# Mutating a minibinder against a tautomerase-like protein

The target is a 4-oxalocrotonate tautomerase-like domain-containing protein from Alphaproteobacteria.

Target sequence: MPHVMLHLAAGRSEAEKRRLADALADAVTAAIGSPADTISVAIEDVPMDDWPQFHRREIVARPALLFRPPGYTL

Starting binder: SKNVSPEKRRKMKKEFKLDLEAYQIGFAELEREGKLEPKLLKAMIKRLETLIKKAAKYIGEDDPVMVELKKLLEKVKKALQ

A model of the two together, with the target as the first chain:
Amino acid sequence: MPHVMLHLAAGRSEAEKRRLADALADAVTAAIGSPADTISVAIEDVPMDDWPQFHRREIVARPALLFRPPGYTL
Amino acid sequence: SKNVSPEKRRKMKKEFKLDLEAYQIGFAELEREGKLEPKLLKAMIKRLETLIKKAAKYIGEDDPVMVELKKLLEKVKKALQ
Repeated sequence: MPHVMLHLAAGRSEAEKRRLADALADAVTAAIGSPADTISVAIEDVPMDDWPQFHRREIVARPALLFRPPGYTL
Repeated sequence: SKNVSPEKRRKMKKEFKLDLEAYQIGFAELEREGKLEPKLLKAMIKRLETLIKKAAKYIGEDDPVMVELKKLLEKVKKALQ
């Protein structure tokens, strides 16, 4: 029952987000074998003005959860 | 110090304090989870060193935020040893 929550810098179209959600679900099936109808994907826009605070809360403060850290710093 | 407006200096200090707090929480999580792994610690050291260099452009060596940033950096370095 995987659930993917993607936080994304705001500005992508609905069509781009739908394509991205489908690609993420496919990647979960390919990596761990989850059936397609057990996977849910949510996408939440984050305005760029809020990104520094989001980055602190979800990335910098939670390093034990980061299996793939970003290459940038803020 | 540079010719930075008092308003910008105050804004930047507030941002650095928020960054400090996030790194303090992050290091405490690594301690609590037993994940003081060299790869994670080296990454945190690099990020803290970058942050200290940025902060030095806006706040003095004796500023409480700068003091705490450097204390955290030394704590992370000790954990790596």

Every structure and every effect on binding here is a computed prediction, not a measurement.

## E7K/I25Q/E33W

Q: Were the binder to carry E7K/I25Q/E33W, how would it fare against the starting design?

A: Far better, by prediction, and this mutant becomes the baseline. The pose shifts: binder E15 and L18 move their contacts from target R56 to R57. Position 25 stops resting on target A61 and grazes R62, while position 33 brushes target L65 instead of A64. Position 7 has no lasting contact either way. The shift may explain the gain, but no single mutation can be credited.

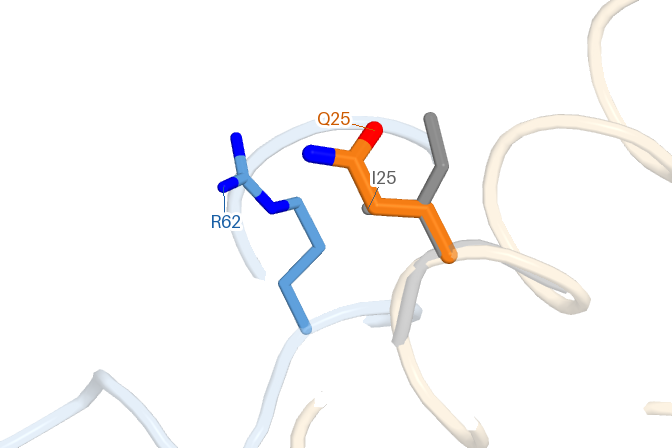
I25Q near target R62, with the old side chain overlaid in gray, the new one in orange and the target in blue. The close-ups each come from a single predicted structure, whose polar contacts are dashed; the text follows the consensus of the predictions, so the two can differ.

## D19N/Q25F/R47Q

Q: Is it true that D19N/Q25F/R47Q would leave binding unaffected?

A: No, predicted binding drops sharply, and no reliable pose emerges. Binder D19 forms salt bridges with target R56 and R57, which neutral asparagine cannot do. That is a plausible cause, though the other mutations may contribute.

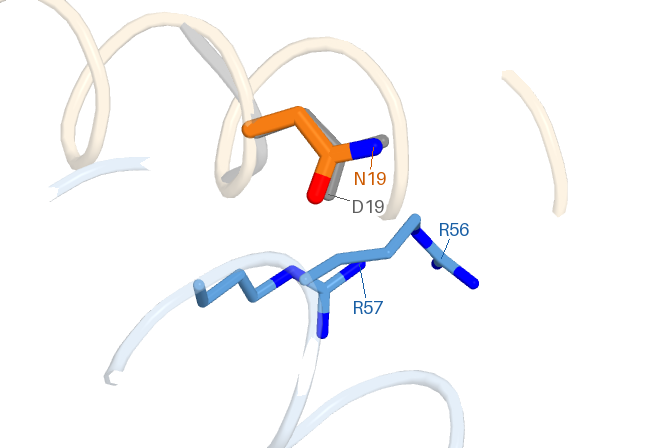
D19N laid onto the baseline pose beside target R56 and R57.

## Q25K/R47Q/P64E

Q: Does Q25K/R47Q/P64E outperform the baseline?

A: Yes, it is predicted to, and all three mutations are carried forward. Binder K25 now lies against target R62, so its long side chain may add enough packing to offset the neighboring positive charges. Binder Q47 keeps the arginine's contact with target V60, and binder position 64 stays off the interface.

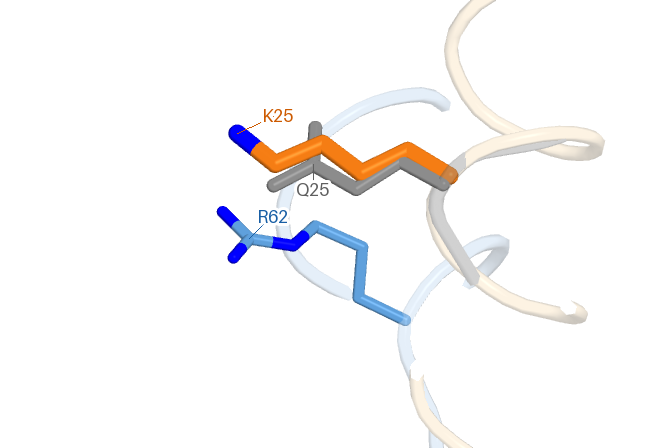
Q25K beside target R62.

## E15L/L18V/K25R

Q: Is E15L/L18V/K25R harmful or helpful to the complex?

A: Harmful, in the model. Binder R25 gains a salt bridge with target E58 and a hydrogen bond to the backbone of R57. However, binder L15 keeps only its backbone hydrogen bond to that arginine, and V18 offers it a shorter side chain. The lost salt bridge at position 15 may outweigh the gains.

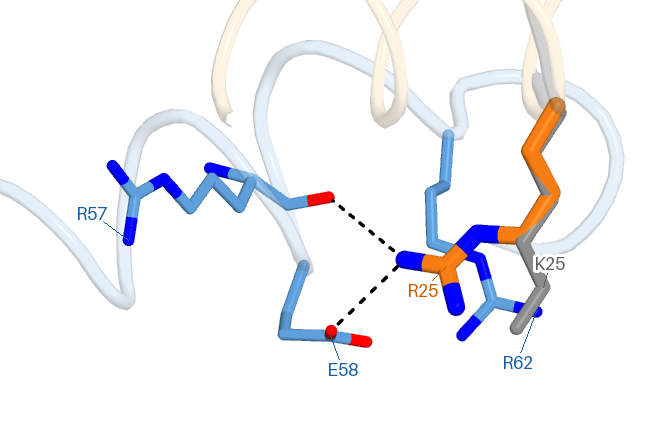
K25R with target R57, E58 and R62.

## E15A/A22I/Q47D

Q: Gain, loss or no change from E15A/A22I/Q47D?

A: A large predicted loss, with the binder's placement uncertain. E15A removes an acid that pairs with target R57, A22I may crowd that same arginine, and Q47D puts a charge where the baseline meets the target's nonpolar V60.

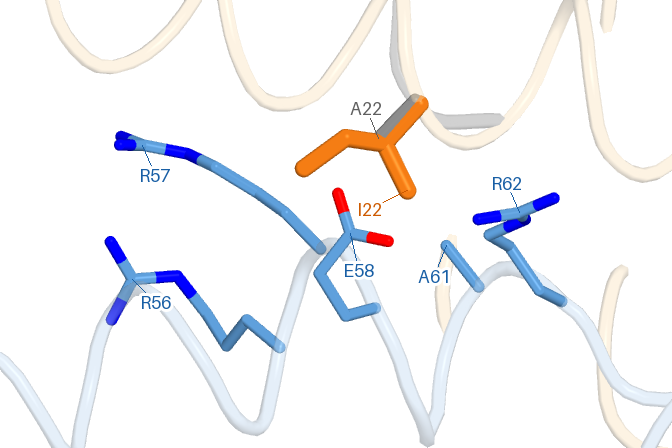
A22I laid onto the baseline pose near target R56, R57 and A61.

## K25E/W33A/E49K

Q: May I ask whether K25E/W33A/E49K is good or bad news for binding?

A: Very bad news, the prediction says. An acid might seem suited to target R62, yet binder E25 settles against target A61 instead. Binder A33 grazes target A64, and binder E15 and L18 slip from target R57 back to R56. Position 49 remains out of contact, so suspicion falls on the other two mutations.

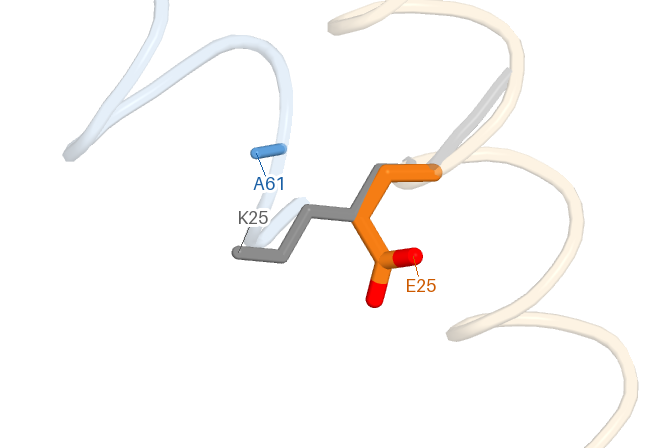
K25E beside target A61, with the old binder overlaid.

## D19Q/E29Q/L30W

Q: Were the binder to carry D19Q/E29Q/L30W, how would it fare?

A: Likely far worse than the baseline, and the model cannot place it with confidence. The glutamines remove charges that pair with target R56, R57 and R62. Tryptophan may also be too bulky for leucine's place against target P63 and A64.

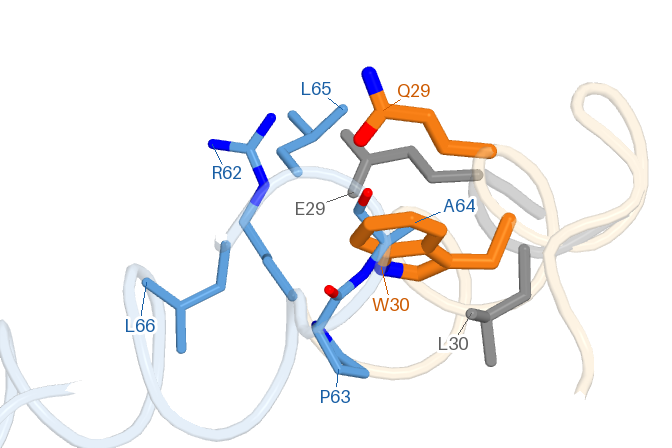
L30W and E29Q laid onto the baseline pose along target R62 to L66.

## K25I/W33K/E64P

Q: Would K25I/W33K/E64P leave binding unaffected?

A: No, predicted binding falls steeply. Binder I25 returns to target A61, binder K33 skims target A64, and binder E15 and L18 switch back to target R56. Binder position 64 still makes no steady contact. Replacing K25 and W33 together has now twice undone the shift, suggesting that one or both sustain it.

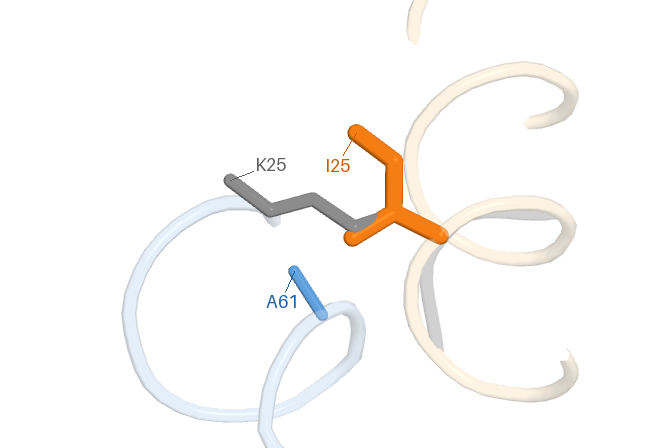
K25I beside target A61, with the old binder overlaid.

## D19W/L30M/M44F

Q: Does D19W/L30M/M44F outperform the baseline?

A: No, it is predicted to underperform badly, with no dependable pose. Tryptophan cannot replace the salt bridges to target R56 and R57. Binder L30 and M44 both lean on target P63, and reshaping them may spoil that fit.

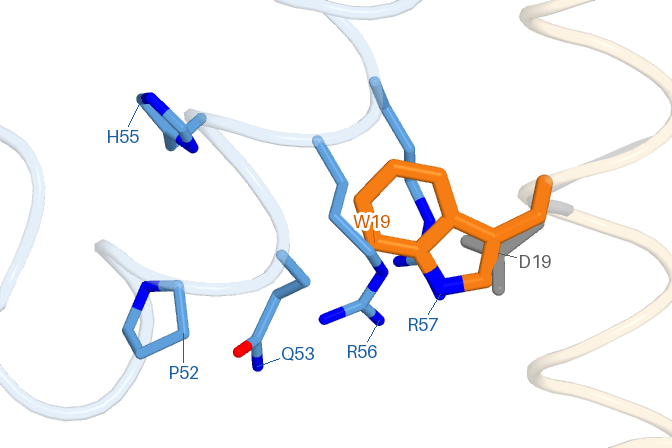
D19W laid onto the baseline pose near target H55, R56 and R57.

## Y23M/L30Y/W33F

Q: Is Y23M/L30Y/W33F harmful or helpful?

A: Very harmful, as modelled. Binder M23 still meets target A61, but position 30 keeps only target P63, and position 33 loses its light touch on target L65. Binder K25 leaves target R62, and binder K35 loses its hydrogen bond to the target's A64 backbone. New packing by binder L40 on target P63, L66 and P69 apparently cannot compensate.

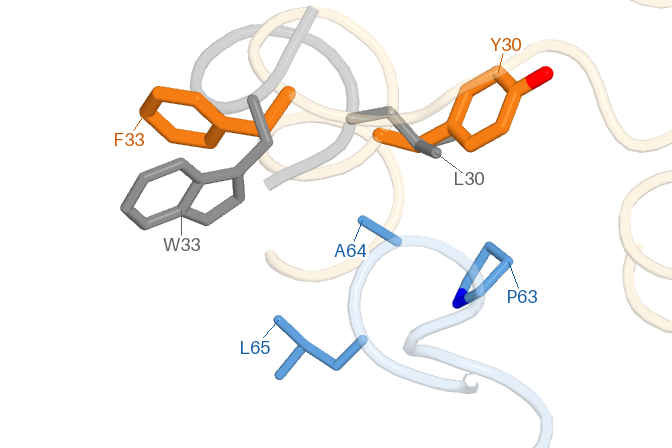
L30Y and W33F with target P63, A64 and L65.

## E29D/L30Q/M44Q

Q: Gain, loss or no change from E29D/L30Q/M44Q?

A: A large computed loss. Binder D29 preserves the salt bridge with target R62 and the contact with L65. Both polar glutamines, however, let go of target P63. Although binder L40 moves in, losing two nonpolar partners of that proline ring is the likelier cause.

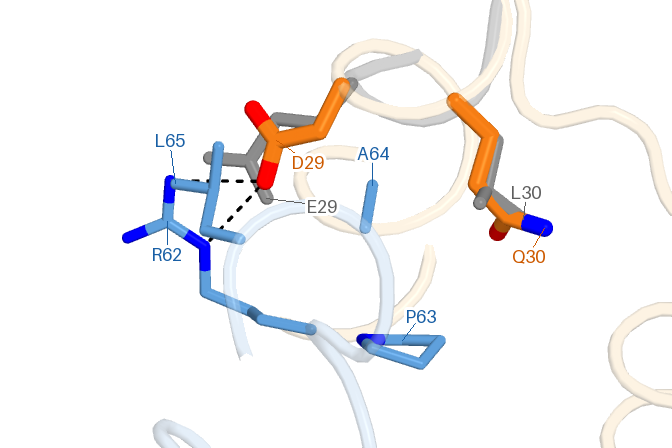
E29D and L30Q along target R62 to L65.

## E15Q/Y23F/L30I

Q: May I ask what news E15Q/Y23F/L30I brings for binding?

A: Bad news: predicted binding is far weaker. Binder Q15 hydrogen-bonds to target R57 without the salt bridge, and binder I30 holds target P63 but loses A64. These losses seem to outweigh broader packing by binder F23, on target R56, V60 and A61, and by binder L40, on target P63.

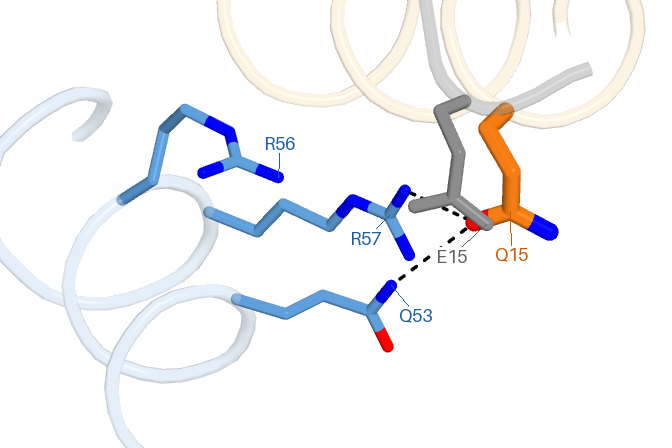
E15Q with target Q53, R56 and R57.

## K25R/L30K/M44G

Q: How would a binder carrying K25R/L30K/M44G fare against the baseline?

A: Far worse is the prediction, with no trustworthy pose. Lysine brings a charge to the target's nonpolar P63 and A64, while glycine removes a side chain that covers the proline. Either could undo the packing, and the role of K25R cannot be separated.

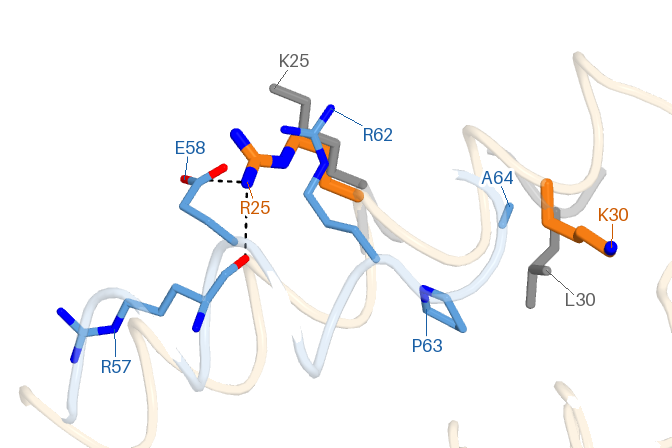
K25R and L30K with target R57, E58, R62, P63 and A64.

## D19Y/Y23V/L30I

Q: Is it true that D19Y/Y23V/L30I would leave binding unchanged?

A: No, binding is expected to drop greatly, and the pose is unresolved. The acid facing target R56 and R57 is gone again, valine may not reach target A61, and isoleucine may fit target P63 and A64 less well than leucine.

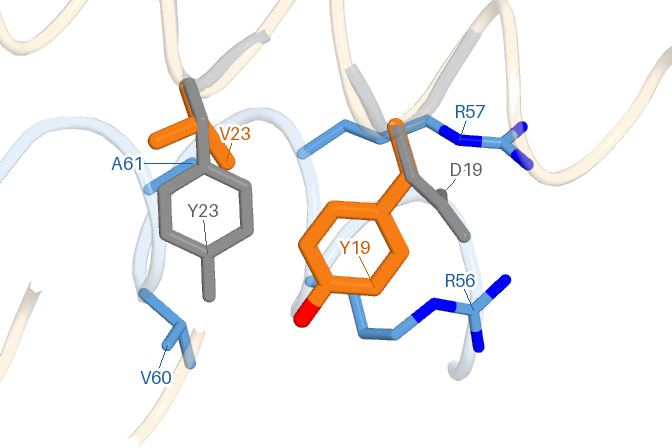
D19Y and Y23V laid onto the baseline pose near target R56, R57, V60 and A61.

## L18K/E29W/L30M

Q: Does L18K/E29W/L30M outperform the baseline?

A: No, it falls far short in the prediction and finds no convincing placement. Lysine may repel target R57 where leucine nestles against it, and tryptophan forfeits the salt bridge with target R62. Methionine's share is unclear.

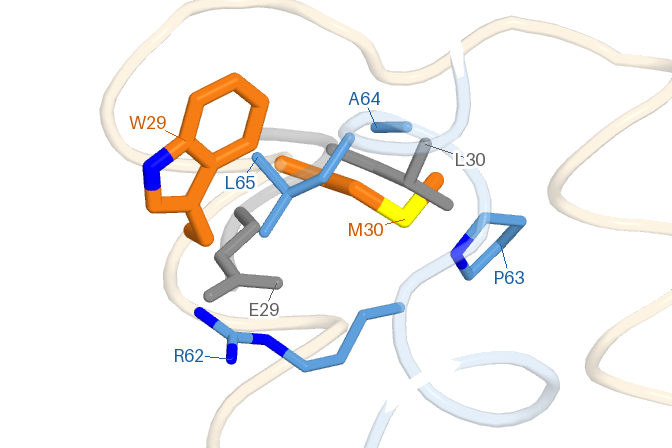
E29W and L30M along target R62 to L65.

## L18Y/G26A/L40Y

Q: Is L18Y/G26A/L40Y harmful or helpful?

A: Severely harmful, by prediction, leaving the pose in doubt. Each mutation adds bulk: position 18 against target R57, position 26 beside target A61 and R62, and position 40 near target P63. Crowding is plausible, but the contacts cannot confirm it.

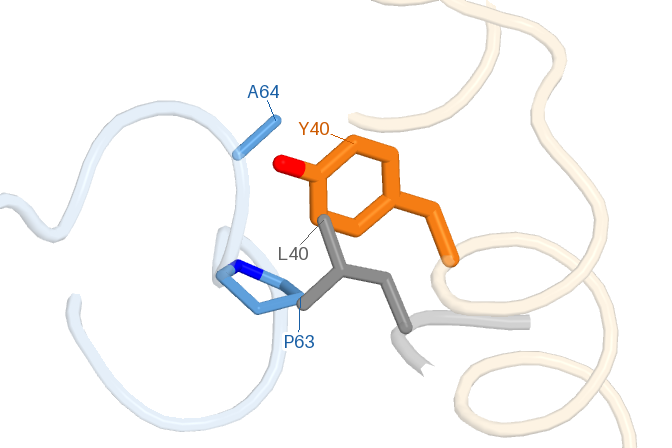
L40Y near target P63 and A64.

## What this target wants

The best design carries E7K/I25K/E33W/R47Q/P64E. It has a confidently modelled interface and is predicted to bind far better than the start.

Final binder: SKNVSPKKRRKMKKEFKLDLEAYQKGFAELERWGKLEPKLLKAMIKQLETLIKKAAKYIGEDDEVMVELKKLLEKVKKALQ

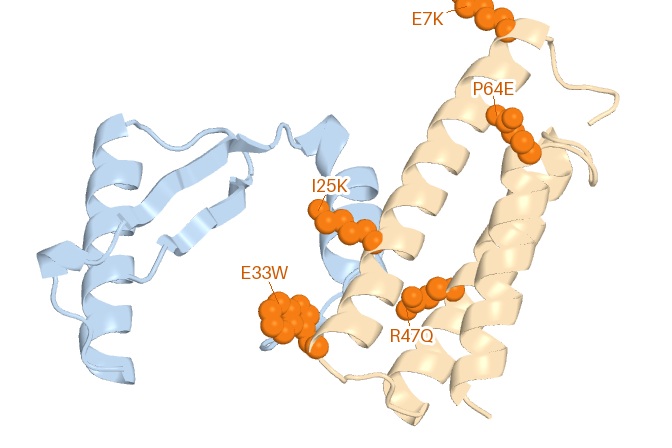
The final complex, with the target pale blue, the binder pale orange and the mutated side chains as orange spheres.

The predictions favor acids facing the target's arginines: binder E15 for target R57, binder D19 for target R56 and R57, and binder E29 for target R62. They favor modest nonpolar side chains at binder L18 and A22 along target R57, and binder L30 and M44 around target P63. Binder Y23, K35 and Q47 add contacts with target A61, A64 and V60, respectively. Lysine or glutamine at binder position 25, together with W33, accompanies the preferred pose.

The predictions disfavor neutralizing those acids, putting polar side chains against target P63, or enlarging binder positions 18, 26 and 40 together. Every mutant replacing binder D19 loses a reliable pose, and every one replacing L30 fares far worse, even with isoleucine or methionine. Because the mutations always come in groups, these preferences for individual positions remain inferences.